Client: The target is a DUF4325 domain-containing protein, with this sequence: MMGRHHLYRVSEHGSFLATRSTAKLARESLEHEASTAPHDAEIIIDFTGVDAMTISFADEFLGKFYVAVATGDVAVSAVLLRGLNEETLETMQICLDRRELMAATVDGDEIHLIAAPEHLDETYRHAVALRRFRAGELSERLGVTLQNVNNRLKRLVSSGTLKREKSIPSNRGGKEFVYTIPGSWCEGTT

The starting nanobody, numbered sequentially along its chain, is: DVQLVESGGGLVQAGGSLRLSCAASGFTLSDYDMYWGRQAPGKGREWVSGITLLRGTTAYASSVKGRFTISRDNAKNTLYLQMNNLKPEDTALYYCARLGFDFDTGKDNNYWGQGTQVTVSS

Computed backbone of the complex, before any changes:
């Protein structure tokens, strides 16, 4: 069952994005569109056609948006960045680093994290290789405890970079979540 | 003290050229995102062109693209706007701005110059 997506075209605000006033309008627009999308939709923030943005713009637009995602103030299934160039990528990394946040970006059929701590970046690379997995599979692959992996997966899910499906009965008794990498539909959209 | 002083404005015939300068003092110009804005009589402020601190990427409003060029001279700590093929609708007060963000306080650290008048007659 393929996920649904909602595309947000950042270039509709311009090719050079400079001010917090414009950024606040963009963030409010993005939040509104995210709230009206189907609950299982993945949000794609597409920077194609944006040549550059200031650090002030990036922080007001997406720094604050990703805080709202991480705190649960904005409910999304997943959030993916697309179409970053060298300039906009570096600006996003600066803003996310300063807020201790991370984001998923898609380049063609590849998905990876930006601004992630090394251990979460390593974890995500293994998760991408599995695509759909339970915590135990990832724990075994990484050689770390199940509790450690569960803590990592909590961070990834809350950041909008990894999807957690409804719990299913475990063979060991109790409940077990299944995790999936977002963006499976991306291969046909570029 | 942070100061931005624009110069180079004046009266010019349509089709003509002007070069605006923005002399910066109290800070290193290349450490900040910089831009030129303008305000025509009876209108709000309009972004014209910018240059980024990270990679020096330049960008332009669609109304001026291909006619205006932003540049900087780091040795003189000066931002420039070369304006070619000027049109009467380019008539405005042109100002430069330093755009900054202070992550420690979470607040913008922006400064604007007072501007230099450009008037384009037909």
């Amino acid at each position: 069952m393929m996920g649904r997506h909602h595309l947000y075209r950042v270039s509709e605000h311009g090719s050079f994005l400079a001010t917090r006033s414009t950024a606040k309008l963009a963030r409010e627009s993005l939040e509104h569109e995210a709230s009206t999308a189907p609950h299982d939709a993945e949000i794609i923030i597409d920077f194609t056609g944006v040549d550059a943005m200031t650090i002030s713009f990036a922080d007001e637009f997406l720094g604050k948006f990703y805080v709202a995602v991480a705190t649960g103030d904005v409910a999304v299934s997943a959030v993916l960045l697309r179409g970053l160039n060298e300039e906009t990528l570096e600006t996003m990394q600066i803003c996310l680093d300063r807020r201790e946040l991370m984001a998923a970006t898609v380049d063609g059929d590849e998905i990876h994290l930006i601004a992630a701590p090394e251990h979460l970046d390593e974890t995500y690379r293994h998760a991408v290789a599995l695509r759909r997995f339970r915590a135990g599979e990832l724990s075994e692959r990484l050689g770390v405890t199940l509790q450690n992996v569960n803590n990592r997966l909590k961070r990834l899910v809350s950041s909008g970079t990894l999807k957690r499906e409804k719990s299913i009965p475990s063979n060991r008794g109790g409940k077990e979540f299944v995790y999936t990498i977002p963006g499976s539909w991306c291969e046909g959209t570029t | 003290d942070v100061q931005l002083v624009e110069s180079g404005g004046g009266l010019v015939q349509a089709g003509g050229s002007l070069r605006l300068s923005c002399a910066a003092s109290g800070f290193t110009l290349s450490d900040y995102d910089m831009y030129w804005g303008r305000q025509a009589p009876g209108k709000g402020r309009e972004w014209v062109s910018g240059i980024t601190l990270l990679r020096g990427t330049t960008a332009y409003a669609s109304s001026v693209k291909g006619r205006f060029t932003i540049s900087r001279d780091n040795a003189k700590n000066t931002l420039y706007l070369q304006m070619n093929n000027l049109k009467p609708e380019d008539t405005a007060l042109y100002y430069c701005a330093r755009l900054g963000f202070d992550f420690d306080t979470g607040k913008d650290n922006n400064y604007w110059g007072q501007g230099t008048q450009v008037t384009v007659s037909s």

Consultant: All structures and binding effects here come from computer models, and none is measured.

Client: What affinity change is expected for the first candidate, binder Arg55 to Asn in CDR2?

Consultant: A predicted decrease, so Arg55 stays. Arginine lies against target Glu86 and Glu87 and forms salt bridges with Glu86 and Glu90. Short, neutral asparagine cannot make such bridges, a plausible cause, although this candidate has no reliable modelled pose.

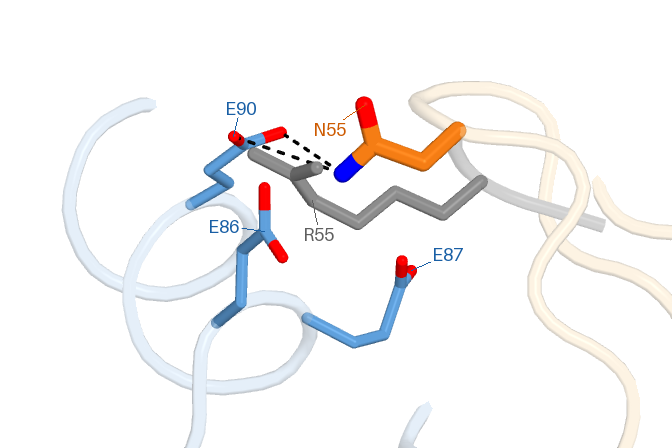
Binder Arg55 to Asn, with the old side chain gray, the new one orange, and target Glu86, Glu87 and Glu90 blue. The close-ups each come from a single predicted structure, whose polar contacts are dashed; some don't hold up in repeat predictions, and the text doesn't count them.

Client: How does binder Ala59 to Ser, in CDR2, rank against the parent sequence?

Consultant: Far above it in predicted binding, and it becomes the parent sequence. Alanine touches only target Phe16. Serine keeps that contact, meets target Asp51, and hydrogen-bonds to Ser15 and Asp51. Its hydroxyl seems to satisfy polar neighbors while adding little bulk.

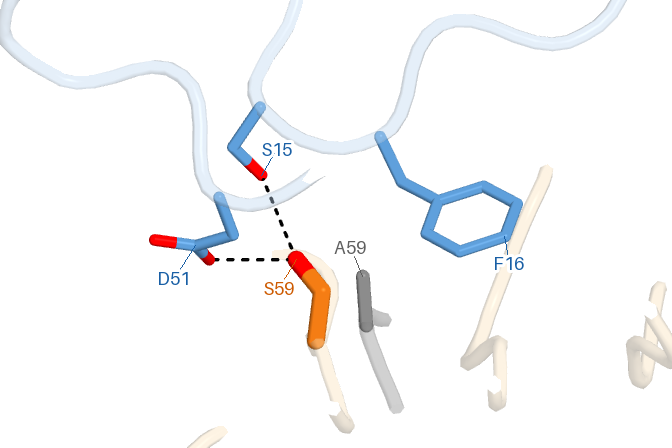
Binder Ala59 to Ser, beside target Ser15, Phe16 and Asp51.

Client: Would Leu99 to Phe, in CDR3, strengthen the binder's grip?

Consultant: Yes, predicted binding strengthens, and the mutation is carried forward. In the parent sequence, leucine rests on target Thr54. Phenylalanine also reaches Ala18 and Thr19, so its broad ring probably covers this loop surface better.

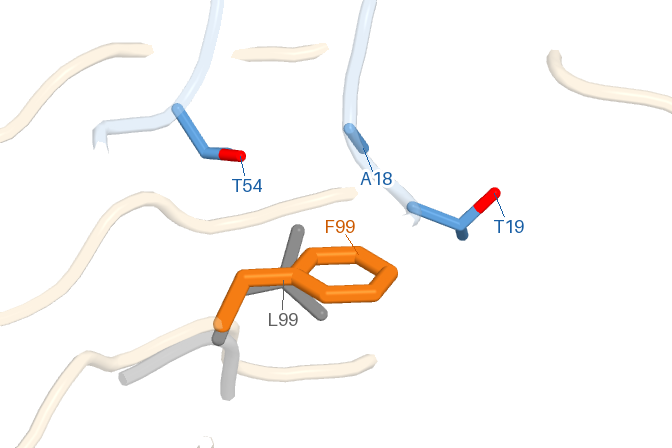
Binder Leu99 to Phe, with target Ala18, Thr19 and Thr54.

Client: Is binder Arg55 to Tyr a favorable change?

Consultant: No, it is predicted to be unfavorable. Tyrosine lies along target Glu86, Glu87 and Glu90 and hydrogen-bonds to Glu90, but the salt bridges disappear, and binder Leu54 loses target Thr91. A neutral hydrogen bond appears a poor substitute for positive charge on this acidic helix.

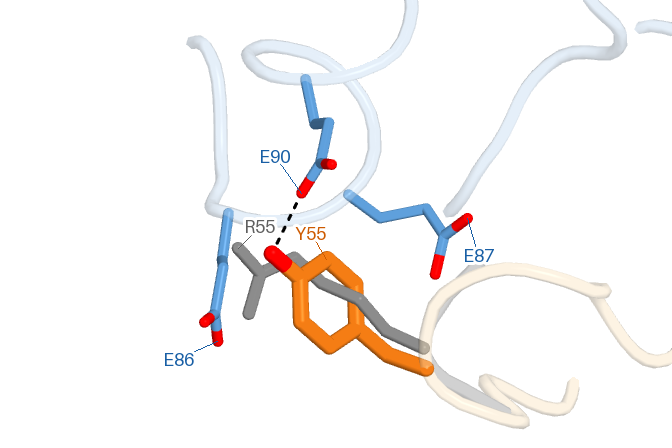
Binder Arg55 to Tyr, near target Glu86, Glu87 and Glu90.

Client: Rate Gly50 to Leu, in the binder's CDR2.

Consultant: Most likely very harmful to predicted binding. Glycine only grazes target Phe16, and the leucine candidate cannot be placed with confidence. There may be no room for a large side chain here.

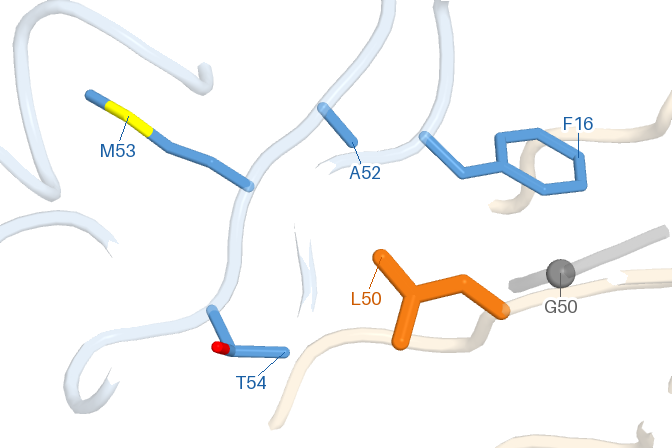
Binder Gly50 to Leu, with target Phe16, Ala52, Met53 and Thr54.

Client: What happens to expected affinity with binder Thr52 to Ser, in CDR2?

Consultant: A predicted increase, so Ser52 joins the parent sequence. Serine gives up threonine's packing against target Phe16 and Glu87 but keeps the hydrogen bond to Glu87. Meanwhile, binder Thr57 gains contact with target Asp51 and Ala52. Removing a methyl group may let the loop settle closer.

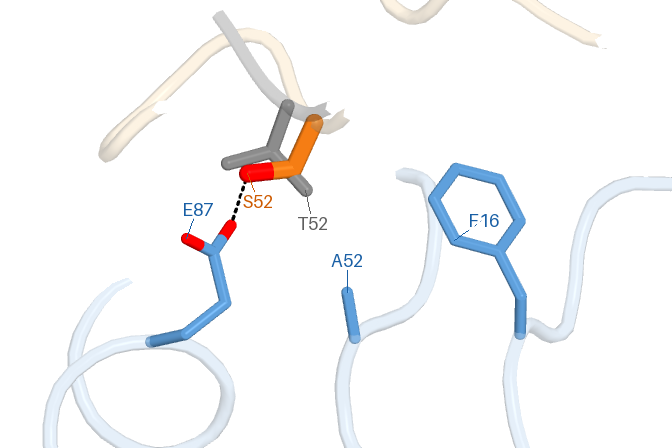
Binder Thr52 to Ser, beside target Phe16, Ala52 and Glu87.

Client: Where does binder Thr57 to His, also in CDR2, rank?

Consultant: Far below the parent sequence in computed binding. Threonine nestles against target Asp51, Ala52 and Glu87, hydrogen-bonding to the last. Histidine merely brushes Asp51, Asn85 and Glu87, and binder Asp33 ends up near the like-charged Glu87. The ring is probably too bulky to sit where threonine does.

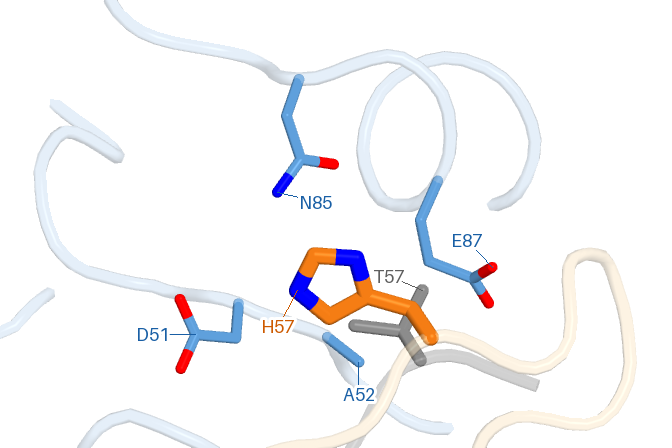
Binder Thr57 to His, with target Asp51, Ala52, Asn85 and Glu87.

Client: Would Asp108 to Tyr, in CDR3, tighten the binder's hold?

Consultant: No, the predicted hold weakens greatly. Aspartate forms a salt bridge with target Arg20 and a hydrogen bond with Ser56. No dependable pose emerges for tyrosine, but exchanging a compact negative group for a large neutral ring presumably sacrifices that pairing.

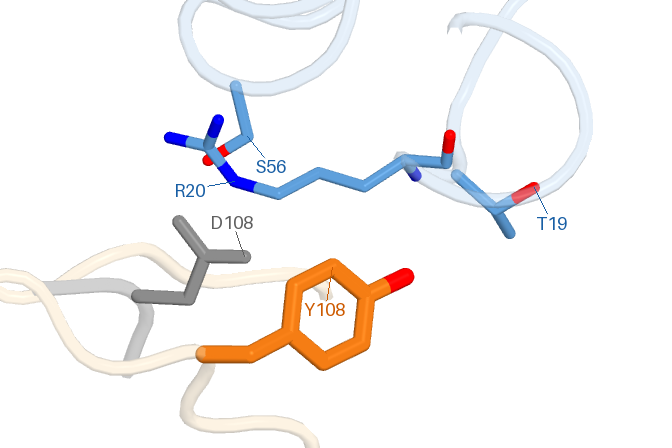
Binder Asp108 to Tyr, overlaid on the earlier design's pose, with target Thr19, Arg20 and Ser56.

Client: Is binder Phe99 to Trp favorable for binding?

Consultant: No, strongly unfavorable in the predictions. Tryptophan touches the same target residues, Ala18, Thr19 and Thr54. Elsewhere, binder Tyr35 loses target Ala18, while binder Ser52 and Phe101 gain target Phe16 and Ser56, respectively. The larger ring may disturb its neighbors, but these contacts do not explain so large a drop.

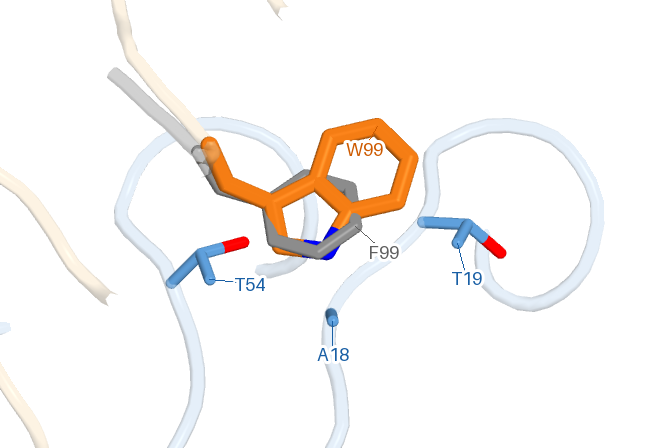
Binder Phe99 to Trp, near target Ala18, Thr19 and Thr54.

Client: How do you rate binder Leu54 to Tyr, in CDR2?

Consultant: As very harmful to modelled binding, most likely. Leucine fits against Glu90, Thr91 and Ile94 on a target helix. Tyrosine loses Thr91, binder Arg55 loses its Glu90 salt bridge and Glu87 packing, and binder Thr57 leaves target Ala52. The long ring seems to unseat the surrounding loop.

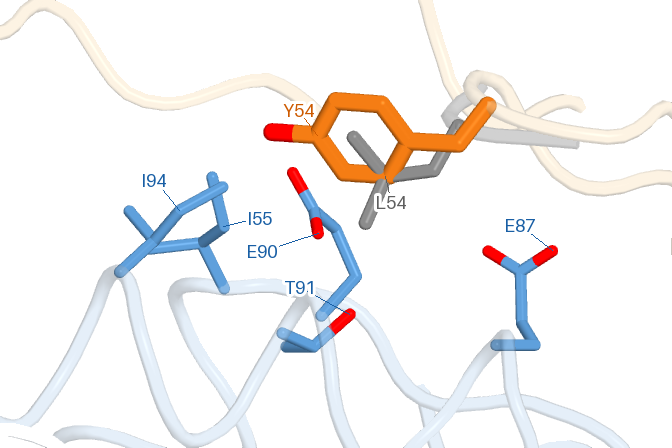
Binder Leu54 to Tyr, with target Ile55, Glu87, Glu90, Thr91 and Ile94.

Client: What affinity change is expected from binder Arg55 to Thr?

Consultant: A large predicted decrease. Threonine keeps the backbone hydrogen bond to target Glu87 and also bonds to it through its hydroxyl, but the bridges to Glu86 and Glu90 vanish. Binder Thr57 loses its own Glu87 bond and its contact with target Ala52. Again, arginine's reach and charge appear important.

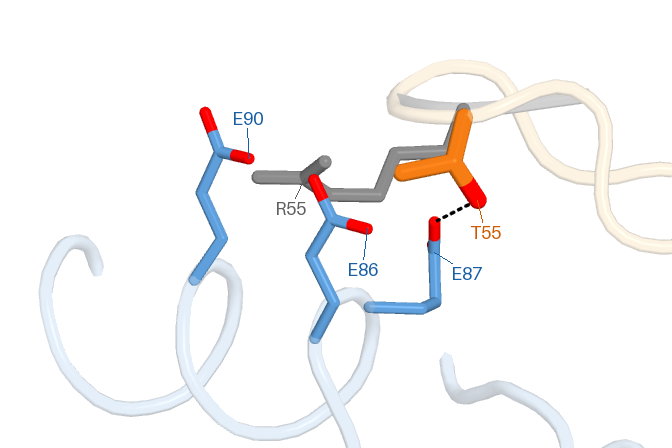
Binder Arg55 to Thr, beside target Glu86, Glu87 and Glu90.

Client: How does binder Ser59 to Gln compare with the parent sequence?

Consultant: It ranks far below in predicted binding. Serine hydrogen-bonds to target Ser15 and Asp51 while touching Phe16. The glutamine candidate's placement is uncertain, so its contacts are unknown. Since both residues are polar, small size probably matters too.

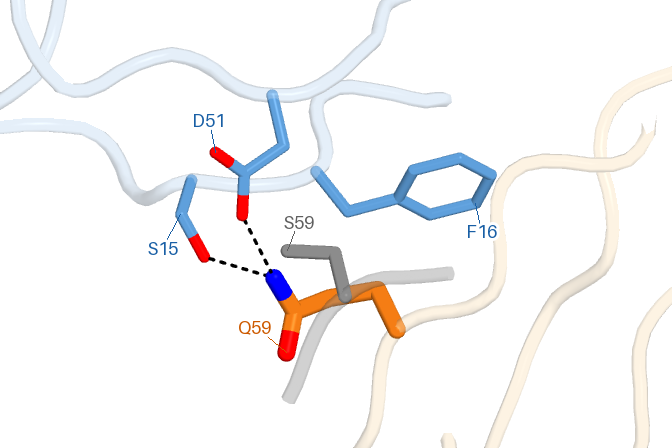
Binder Ser59 to Gln, with target Ser15, Phe16 and Asp51.

Client: Would Phe103 to Val, in CDR3, make the binder grip harder?

Consultant: No, predicted binding stays roughly where it is, and Phe103 remains. Phenylalanine contacts target Ile55, Ile94 and Arg98, whereas valine reaches only Arg98. The packing against the isoleucines apparently contributes less than the structure suggests.

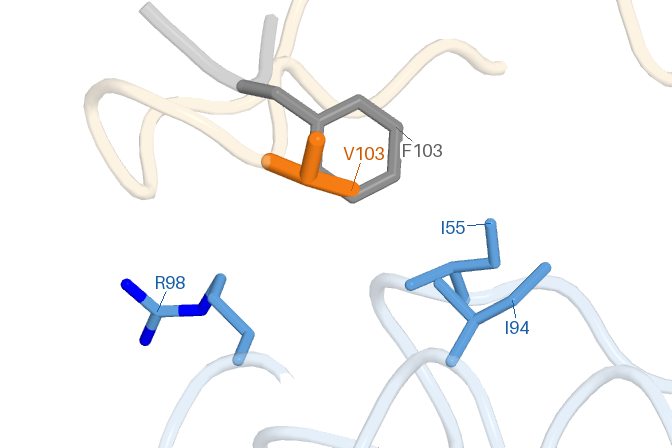
Binder Phe103 to Val, near target Ile55, Ile94 and Arg98.

Client: Is binder Phe101 to His, in the same loop, a favorable mutation?

Consultant: No, it is computed to be unfavorable. Phenylalanine leans on target Ile55 and Arg98. Histidine keeps Ile55 and adds a hydrogen bond to Arg20, but loses Arg98. The new bond may not repay the cost of partly burying a more polar ring.

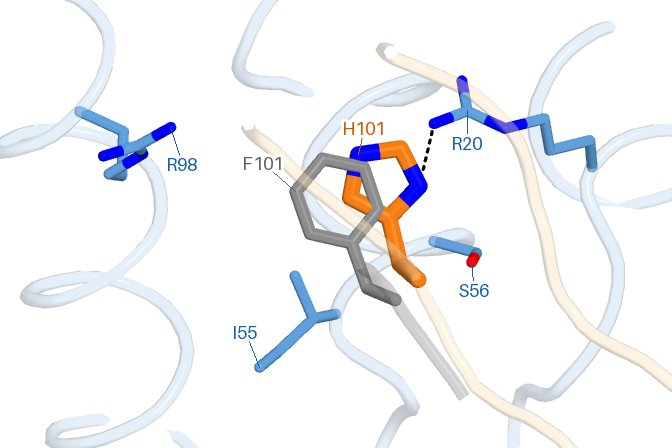
Binder Phe101 to His, with target Arg20, Ile55, Ser56 and Arg98.

Client: Rate Met34 to Val, in the binder's CDR1.

Consultant: Most likely neutral for predicted binding, so Met34 stays. Either residue makes only glancing contact with target Phe16, which suggests the position has little direct role in the interface.

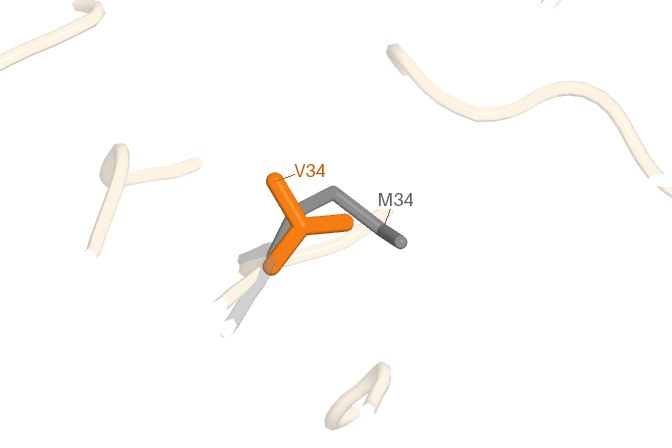
Binder Met34 to Val, with no target residue close enough to be drawn.

Client: What is the expected affinity change for binder Thr57 to Val?

Consultant: None to speak of in the predictions, and Thr57 is retained. Valine still touches target Asp51 and Glu87, but loses Ala52 and the Glu87 hydrogen bond. Binder Asp33 approaches Glu87 here too, so that repulsion alone is unlikely to explain the histidine result. Valine resembles threonine in shape, which seems to count for more than the hydroxyl.

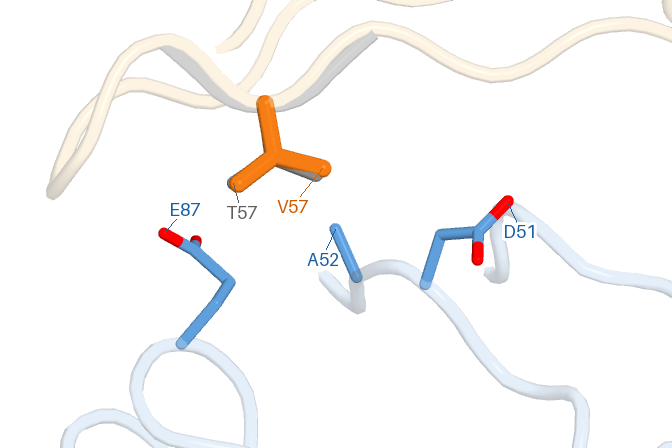
Binder Thr57 to Val, beside target Asp51, Ala52 and Glu87.

Client: Where does binder Phe99 to Val stand against the parent sequence?

Consultant: Far below it in modelled binding. Valine keeps target Thr54 but falls short of Ala18 and Thr19. Together with leucine and tryptophan, this points to a narrow size preference that phenylalanine meets.

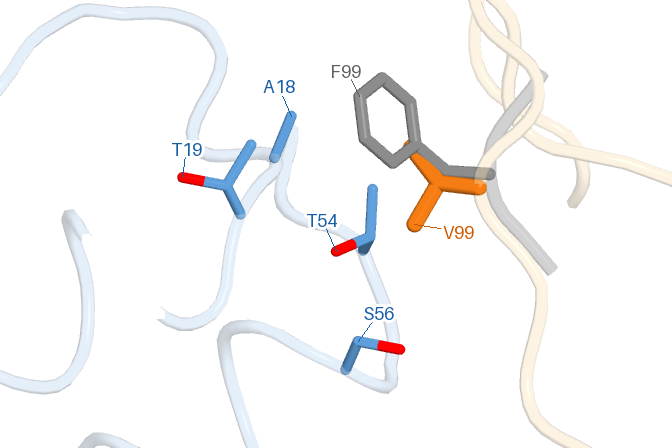
Binder Phe99 to Val, with target Ala18, Thr19, Thr54 and Ser56.

Client: Would Thr58 to Asn, in CDR2, improve the binder's grip?

Consultant: No, the predicted grip is much weaker. Threonine just skims target Asp51, asparagine makes no consistent contact, and binder Thr57 loses target Ala52. These small changes do not account for the size of the effect, though a shift in loop shape is possible.

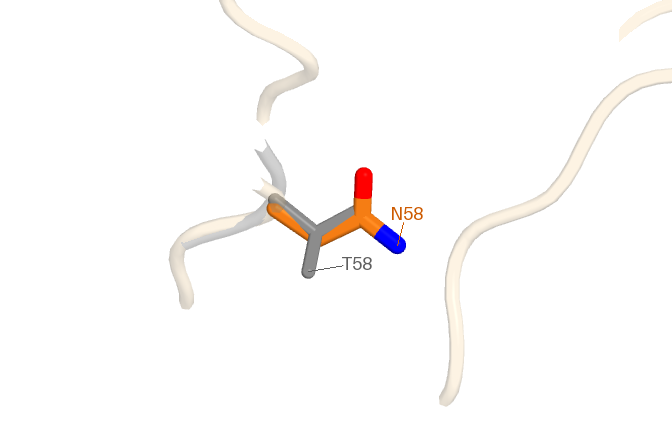
Binder Thr58 to Asn, with the old binder overlaid on the new pose and no target residue close enough to be drawn.

Client: Which design comes out best overall?

Consultant: The one combining Ala59 to Ser, Leu99 to Phe and Thr52 to Ser. Its predicted binding is far better than the starting nanobody's, and its interface is modelled with confidence. Its sequence is: DVQLVESGGGLVQAGGSLRLSCAASGFTLSDYDMYWGRQAPGKGREWVSGISLLRGTTSYASSVKGRFTISRDNAKNTLYLQMNNLKPEDTALYYCARFGFDFDTGKDNNYWGQGTQVTVSS

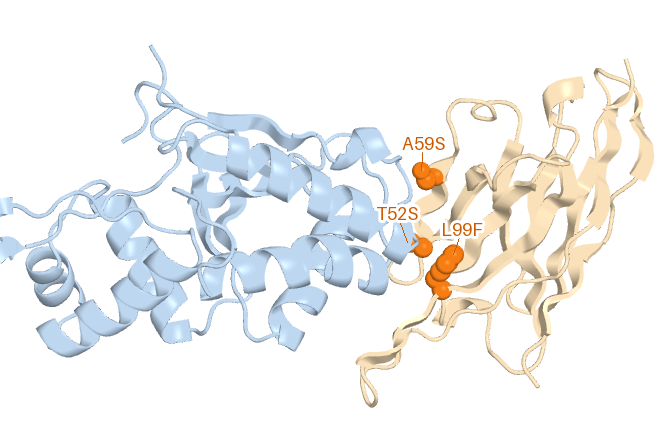
The whole final complex, with the target pale blue, the binder pale orange, and side chains that differ from the start as orange spheres.

Client: What does this target want from a binder?

Consultant: The predictions favor complementary charges: binder Arg55 facing target Glu86 and Glu90, and binder Asp108 facing target Arg20. They also favor small hydrogen-bonding side chains in CDR2, with Ser59 serving target Ser15 and Asp51, and Ser52 serving target Glu87.

For packing, they favor closely sized nonpolar residues: binder Leu54 on the helix around target Thr91, binder Phe99 across target Ala18, Thr19 and Thr54, and binder Phe101 against target Ile55 and Arg98. Binder position 57 accepts a compact, branched threonine or valine, and positions 34 and 103 tolerate valine. Binder Asp33, Tyr35 and Trp47 also touch the target, but no candidate tests them.

The predictions argue against neutralizing either charge, adding large side chains at binder positions 50, 54, 57 or 59, going larger or smaller than phenylalanine at 99, and placing histidine at 101 or asparagine at 58.